Our target is a CheW-like domain-containing protein from Methylophaga sp. The site we are looking at is made mostly of loops and strands, with a little helix, and it mixes hydrophobic side chains with polar and positively charged ones.

Here is the target sequence: MLFIPSDTSSDAYEAATTLEKAIEQAKPIANNKDWRTSDFQALIFDVQGLKLAIPLHDLNGILTWPEKSLPKIPGKPNWYSGLYSQGHQHTQVIDTGHIVLPSQYQNSKNKSQFIIAIANGKWGLACNKVESVVTLSPDDVRWRQHSGKRPWLAGTVLKQMCSILNIDELIKKF

And here is our starting design, a helical minibinder of 82 residues: QEKKKKAKLLKSFYIQLIIIFDDVDDAEFDGFKGLRKVAEKLFEAFFDFVERNNLSEKEVEKLAKKFMEAMFTLIERLEKQQ

At the outset, the binder's first helix lies across the target's Leu50, Pro102, Tyr105, Arg150 and Met161, while its second helix meets the target's Leu158. Nothing here is measured in an experiment: both the structures and the effects on binding are computational predictions. A script picks each edit and makes it on the best design so far, which we will call the current lead.

## Mutant 1: E28D

We begin in a binder loop, where Glu28 just grazes the target's Gln145 and His146. When E28D is applied, predicted binding should stay about the same. The shorter aspartate makes no lasting contact, which suggests the original touch matters little. We keep the starting design.

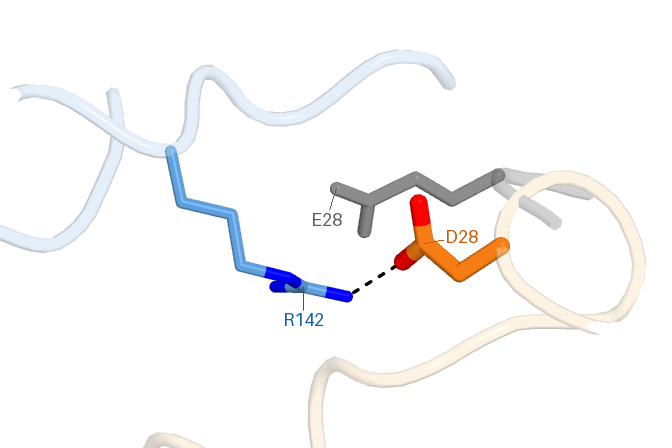
E28D near the target's Arg142, with the old binder laid onto the new pose; in these close-ups the old side chain is gray, the new one orange and target residues blue. These views use one predicted model apiece and draw its polar contacts as dashes; the discussion ignores those that don't recur across predictions.

## Mutant 2: I15N

Ile15, on the binder's first helix, rests against the target's Gly49, Leu50, Pro102 and Tyr105. With I15N in place, predicted binding falls sharply. The mutant cannot be placed reliably on the target. A small polar amide is probably a poor substitute for isoleucine in this largely hydrophobic patch, and we keep Ile15.

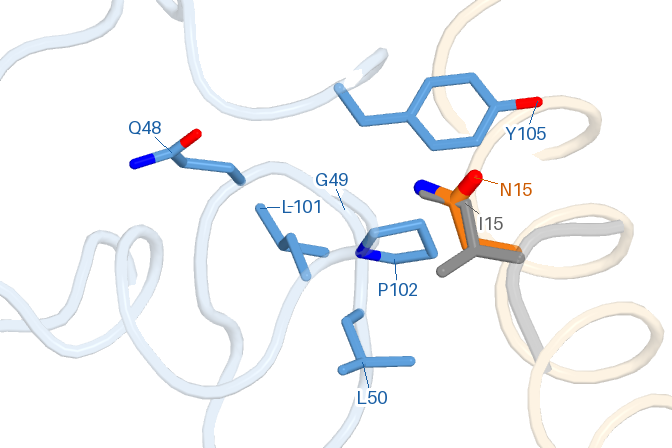
I15N among the target's Gly49, Leu50, Pro102 and Tyr105.

## Mutant 3: L42Y

On the binder's second helix, Leu42 leans on the target's Leu158. The change is L42Y, and the predicted effect is a looser hold. There is no trustworthy pose to inspect, though the larger, more polar tyrosine may fit badly where two leucines met. The edit is dropped.

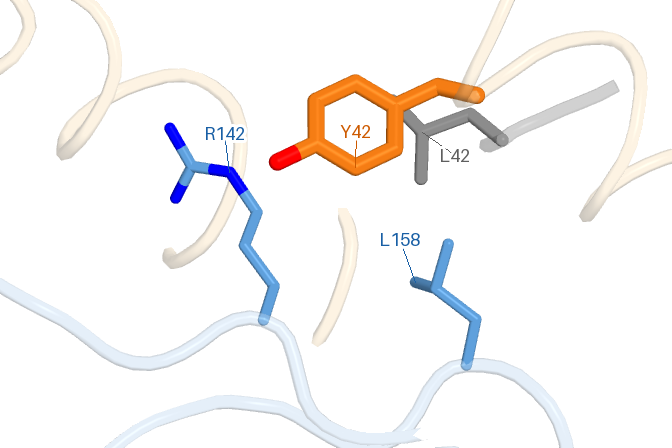
L42Y with the target's Arg142 and Leu158.

## Mutant 4: D48N

Further along that helix, Asp48 has no regular partner on the target. Versus the current lead, the D48N mutant is predicted to be about as good a binder. Asparagine finds no partner either, so the charge here seems dispensable. The lead is unchanged.

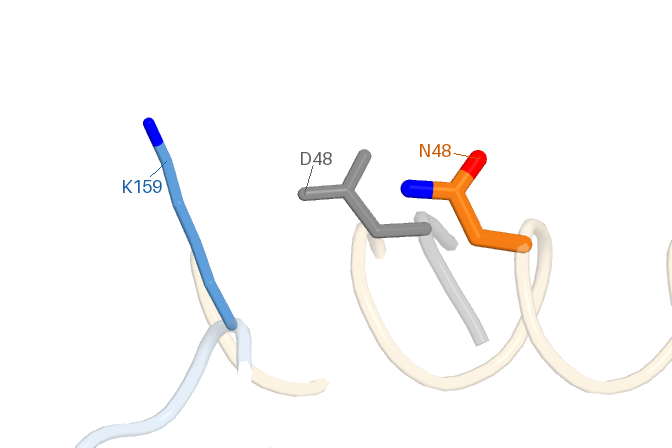
D48N with the target's Lys159.

## Mutant 5: D22W

Back on the binder's first helix, Asp22 lies against the target's Arg150 and forms a salt bridge with it. Applied to the current lead, D22W is computed to be roughly neutral for binding.

Tryptophan gives up the salt bridge but contacts the target's Pro102 and Arg150. The pose shifts, bringing the binder's Phe29 onto the target's His146 while some first-helix contacts lapse. Gains and losses may cancel, and we keep Asp22.

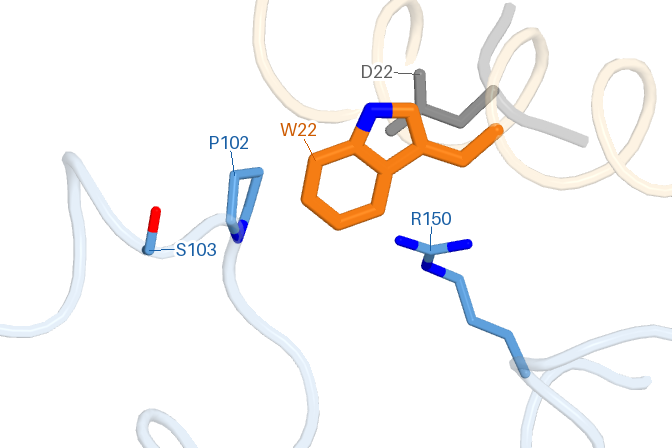
D22W beside the target's Pro102, Ser103 and Arg150.

## Mutant 6: K41A

Lys41, on the binder's second helix, touches the target's Leu158. Judged against the current lead, K41A brings no real change in predicted binding. Alanine only brushes that leucine, so the long lysine side chain apparently contributes little. We do not carry the edit forward.

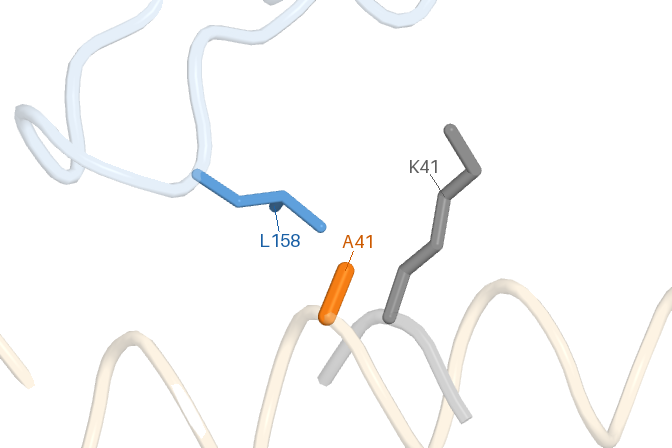
K41A next to the target's Leu158.

## Mutant 7: D22V

We return to the binder's Asp22 and its salt bridge with the target's Arg150. When D22V is applied, binding is expected to remain much as it is.

Valine still touches the arginine. In a shifted pose, the binder's third helix gains contacts with the target's Leu158, Lys159 and Met161, while its Ile15 and Ile18 leave the target's Pro102. Two uncharged replacements now suggest that the salt bridge is not essential. The lead stays as it is.

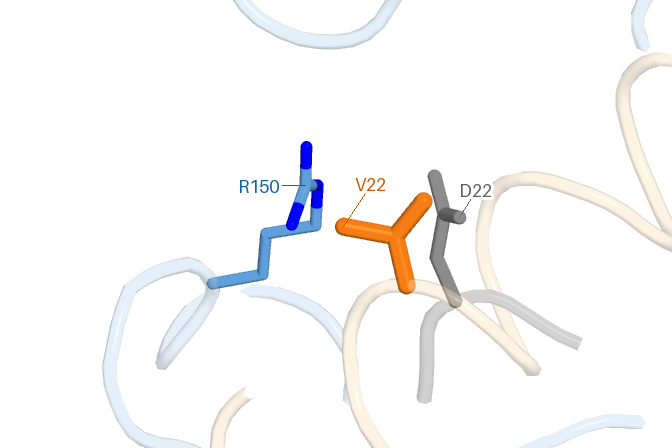
D22V beside the target's Arg150.

## Mutant 8: A27S

Ala27 sits in a binder loop, in faint contact with the target's His146. With A27S in place, modelled binding stays about level. Serine's contact is just as faint, and its hydroxyl seems to find nothing useful. We keep alanine.

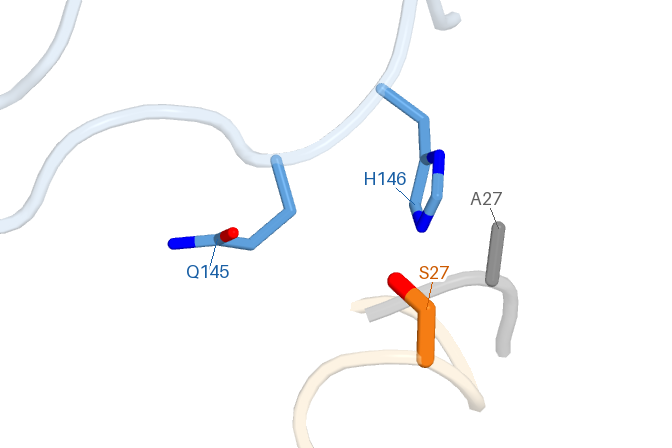
A27S with the target's Gln145 and His146.

## Mutant 9: I19K

Ile19, on the binder's first helix, nestles against the target's Leu50, Arg150 and Leu153. The change is I19K, and the predicted hold is far looser. No dependable pose emerges. A plausible reason is that lysine brings a positive charge among leucines and next to an arginine. Ile19 stays.

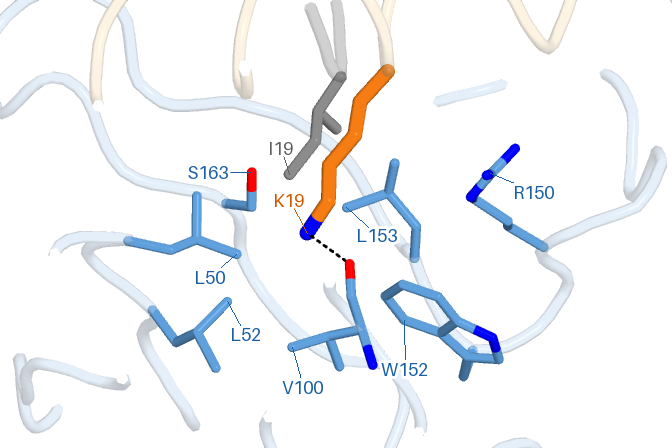
I19K amid target residues including Leu50, Arg150, Trp152 and Leu153.

## Mutant 10: F13Y

Phe13, also on the binder's first helix, lies against the target's Met161. Versus the current lead, the F13Y mutant is predicted to be a much stronger binder, and it becomes our lead.

Tyrosine keeps the methionine contact, but the pose shifts. The binder's Ile19 now reaches the target's Trp152, and its Asp26 and Phe29 meet the target's Lys149 and His146, while some packing on the target's Leu153 and Leu158 is lost. The added hydroxyl shows no hydrogen bond to the target, so the benefit may come indirectly, from how the binder sits.

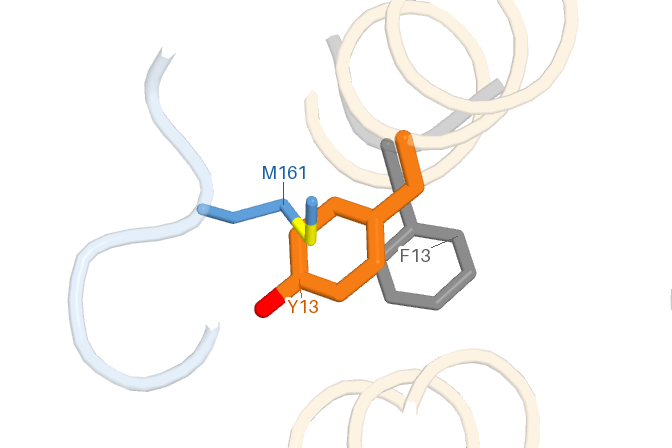
F13Y against the target's Met161.

## Mutant 11: D26I

In this lead, the binder's loop residue Asp26 touches the target's Lys149 and hydrogen-bonds to its backbone. Applied to the current lead, D26I is predicted to disfavor binding. Isoleucine holds no steady contact, and the binder's Ala27 and Phe29 lose the target's His146. The hydrogen bond probably helps position this loop, and we keep Asp26.

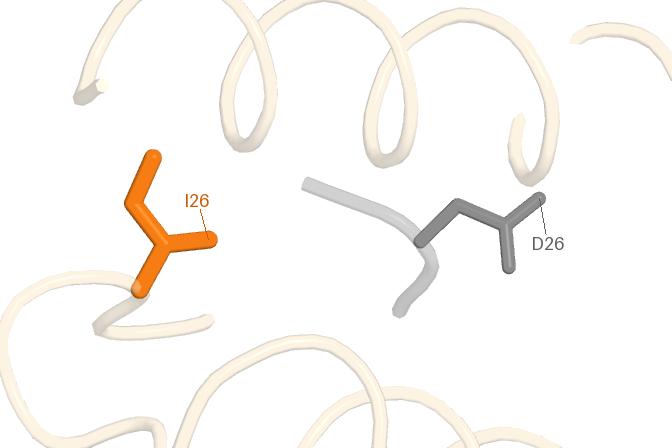
D26I with the old binder laid onto the new pose and no target residue close enough to draw.

## Mutant 12: M68R

On the binder's third helix, Met68 meets the target's Met161. Judged against the current lead, M68R greatly diminishes predicted binding. Arginine fails to engage the target, and contacts with the target's Trp152 and His146 are lost, although others appear. A charged group is probably unsuited to this hydrophobic pairing. Met68 stays.

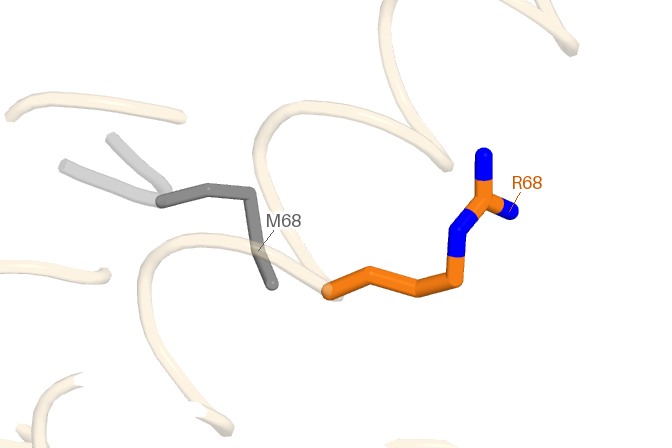
M68R with the old binder overlaid on the new pose and no target residue within drawing range.

## Mutant 13: I75M

Ile75, on the same binder helix, only skims the target's Arg142. When I75M is applied, binding is expected to weaken greatly.

Methionine makes no persistent contact, the pose moves, and the binder's Ile19 loses the target's Pro102 and Trp152. The light contact at position 75 does not explain so large an effect; perhaps isoleucine supports the binder's own helix packing. We discard the edit.

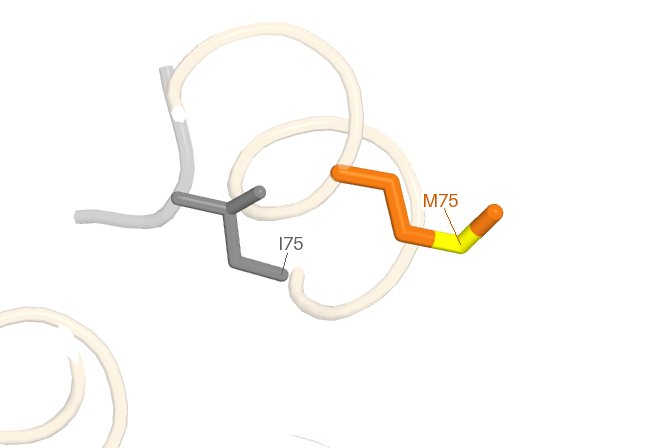
I75M with the old binder superposed on the new pose and no target residue near enough to show.

## Mutant 14: S12N

Ser12, on the binder's first helix, hydrogen-bonds to the backbone of the target's Gly49. With S12N in place, predicted binding rises, and the lead now carries F13Y+S12N.

Asparagine bonds instead to the backbone of the target's Lys51 and Met161, and also rests against that lysine. Its longer side chain can both donate and accept hydrogen bonds, which likely lets it bridge the two strand positions. Next door, the binder's Lys11 gains a bond to the backbone of the target's Gln48.

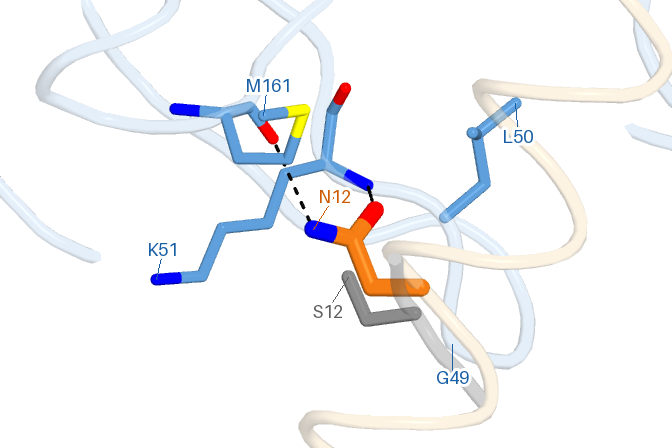
S12N with the target's Gly49, Leu50, Lys51 and Met161.

## Mutant 15: I18M

Ile18, on the binder's first helix, contacts the target's Pro102. The change is I18M, and the computed hold is neither much tighter nor much looser. Methionine loses the proline, while the binder's Asp23 picks up the target's Lys149 and Arg150, possibly in compensation. We keep Ile18.

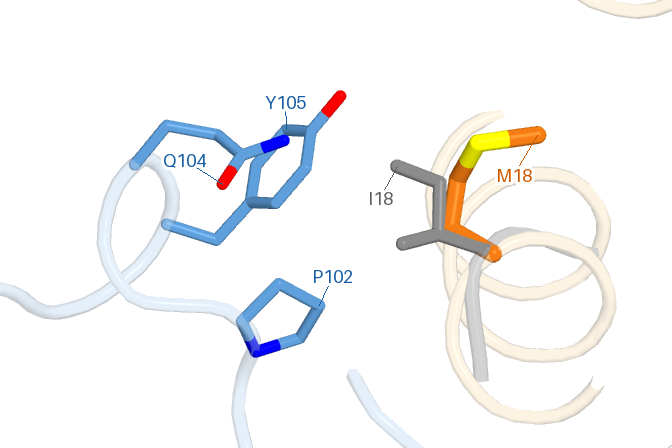
I18M near the target's Pro102, Gln104 and Tyr105.

## Mutant 16: E76D

Glu76, on the binder's third helix, makes no consistent contact with the target. Versus the current lead, the E76D mutant is modelled as about an equally good binder. Aspartate does form a salt bridge with the target's Arg142, but such pairs often add little when exposed to water, which may be the case here. The edit is not kept.

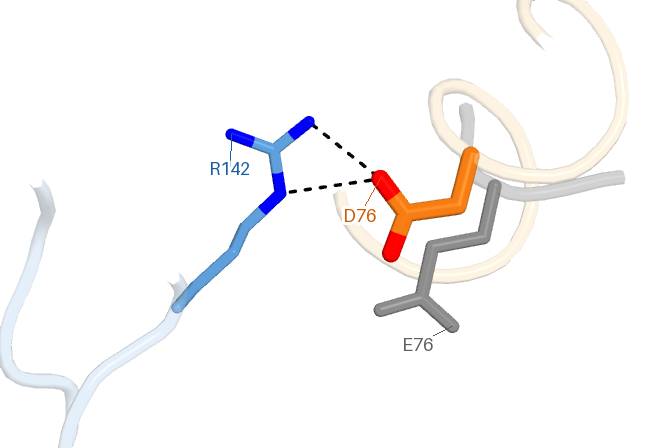
E76D beside the target's Arg142.

## Mutant 17: I19L

The binder's Ile19 now sits against the target's Leu50, Arg150 and Trp152. Applied to the current lead, I19L is predicted to disfavor binding strongly, and we keep isoleucine.

Leucine retains those partners and adds the target's Pro102, so the local contacts do not explain the result. Elsewhere, the binder's Lys11 and Lys65 lose the target's Tyr105 and Lys159. Since both lysine and leucine fare badly here, the position probably needs isoleucine's particular branching as well as its hydrophobicity.

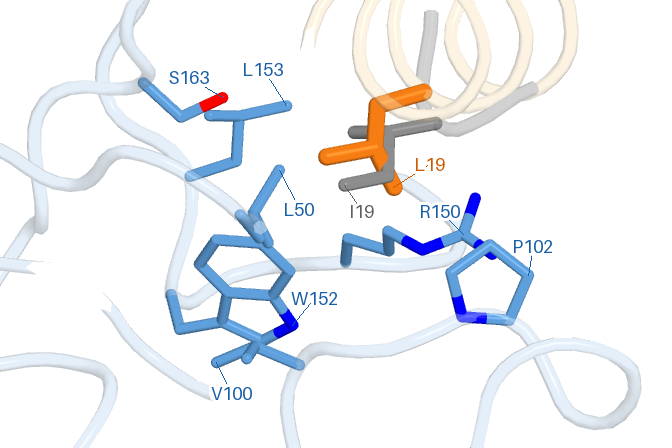
I19L among target residues including Leu50, Pro102, Arg150 and Trp152.

## What this target wants

Our best design is F13Y+S12N, predicted to bind far better than the start, with a confidently modelled interface.

Here is its sequence: QEKKKKAKLLKNYYIQLIIIFDDVDDAEFDGFKGLRKVAEKLFEAFFDFVERNNLSEKEVEKLAKKFMEAMFTLIERLEKQQ

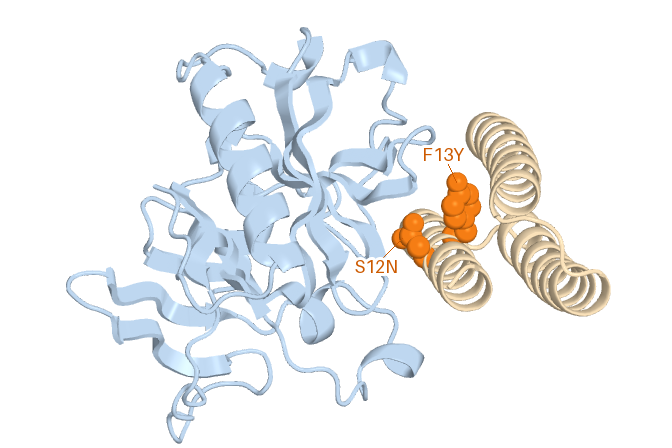
The whole final complex, with the target pale blue, the binder pale orange and the side chains changed by S12N and F13Y as orange spheres.

The predictions favor a binder whose first helix carries the core of the interface. They favor a hydrophobic side chain at binder position 15, against the target's Leu50, Pro102 and Tyr105, and isoleucine in particular at 19, against the target's Leu50, Arg150 and Trp152. Tyrosine is preferred to phenylalanine at 13, and asparagine to serine at 12, where it bonds to the target's backbone. The binder's Gln16 makes similar bonds, although no edit tests it.

On the binder's third helix, the predictions favor keeping Met68 against the target's Met161, and Ile75 despite its slight contact. They also prefer the binder's Leu42 to tyrosine and its Asp26 to isoleucine in the leads where those are tested, though neither is a steady contact in the final complex. Binder positions 18, 22, 27, 28, 41, 48 and 76 tolerate the replacements tried, and neither removing the salt bridge at 22 nor adding one at 76 makes much predicted difference.

What the predictions advise against is putting polar or charged groups into the hydrophobic contacts at binder positions 15, 19 and 68, or assuming that one hydrophobic side chain can stand in for another at 19 and 75.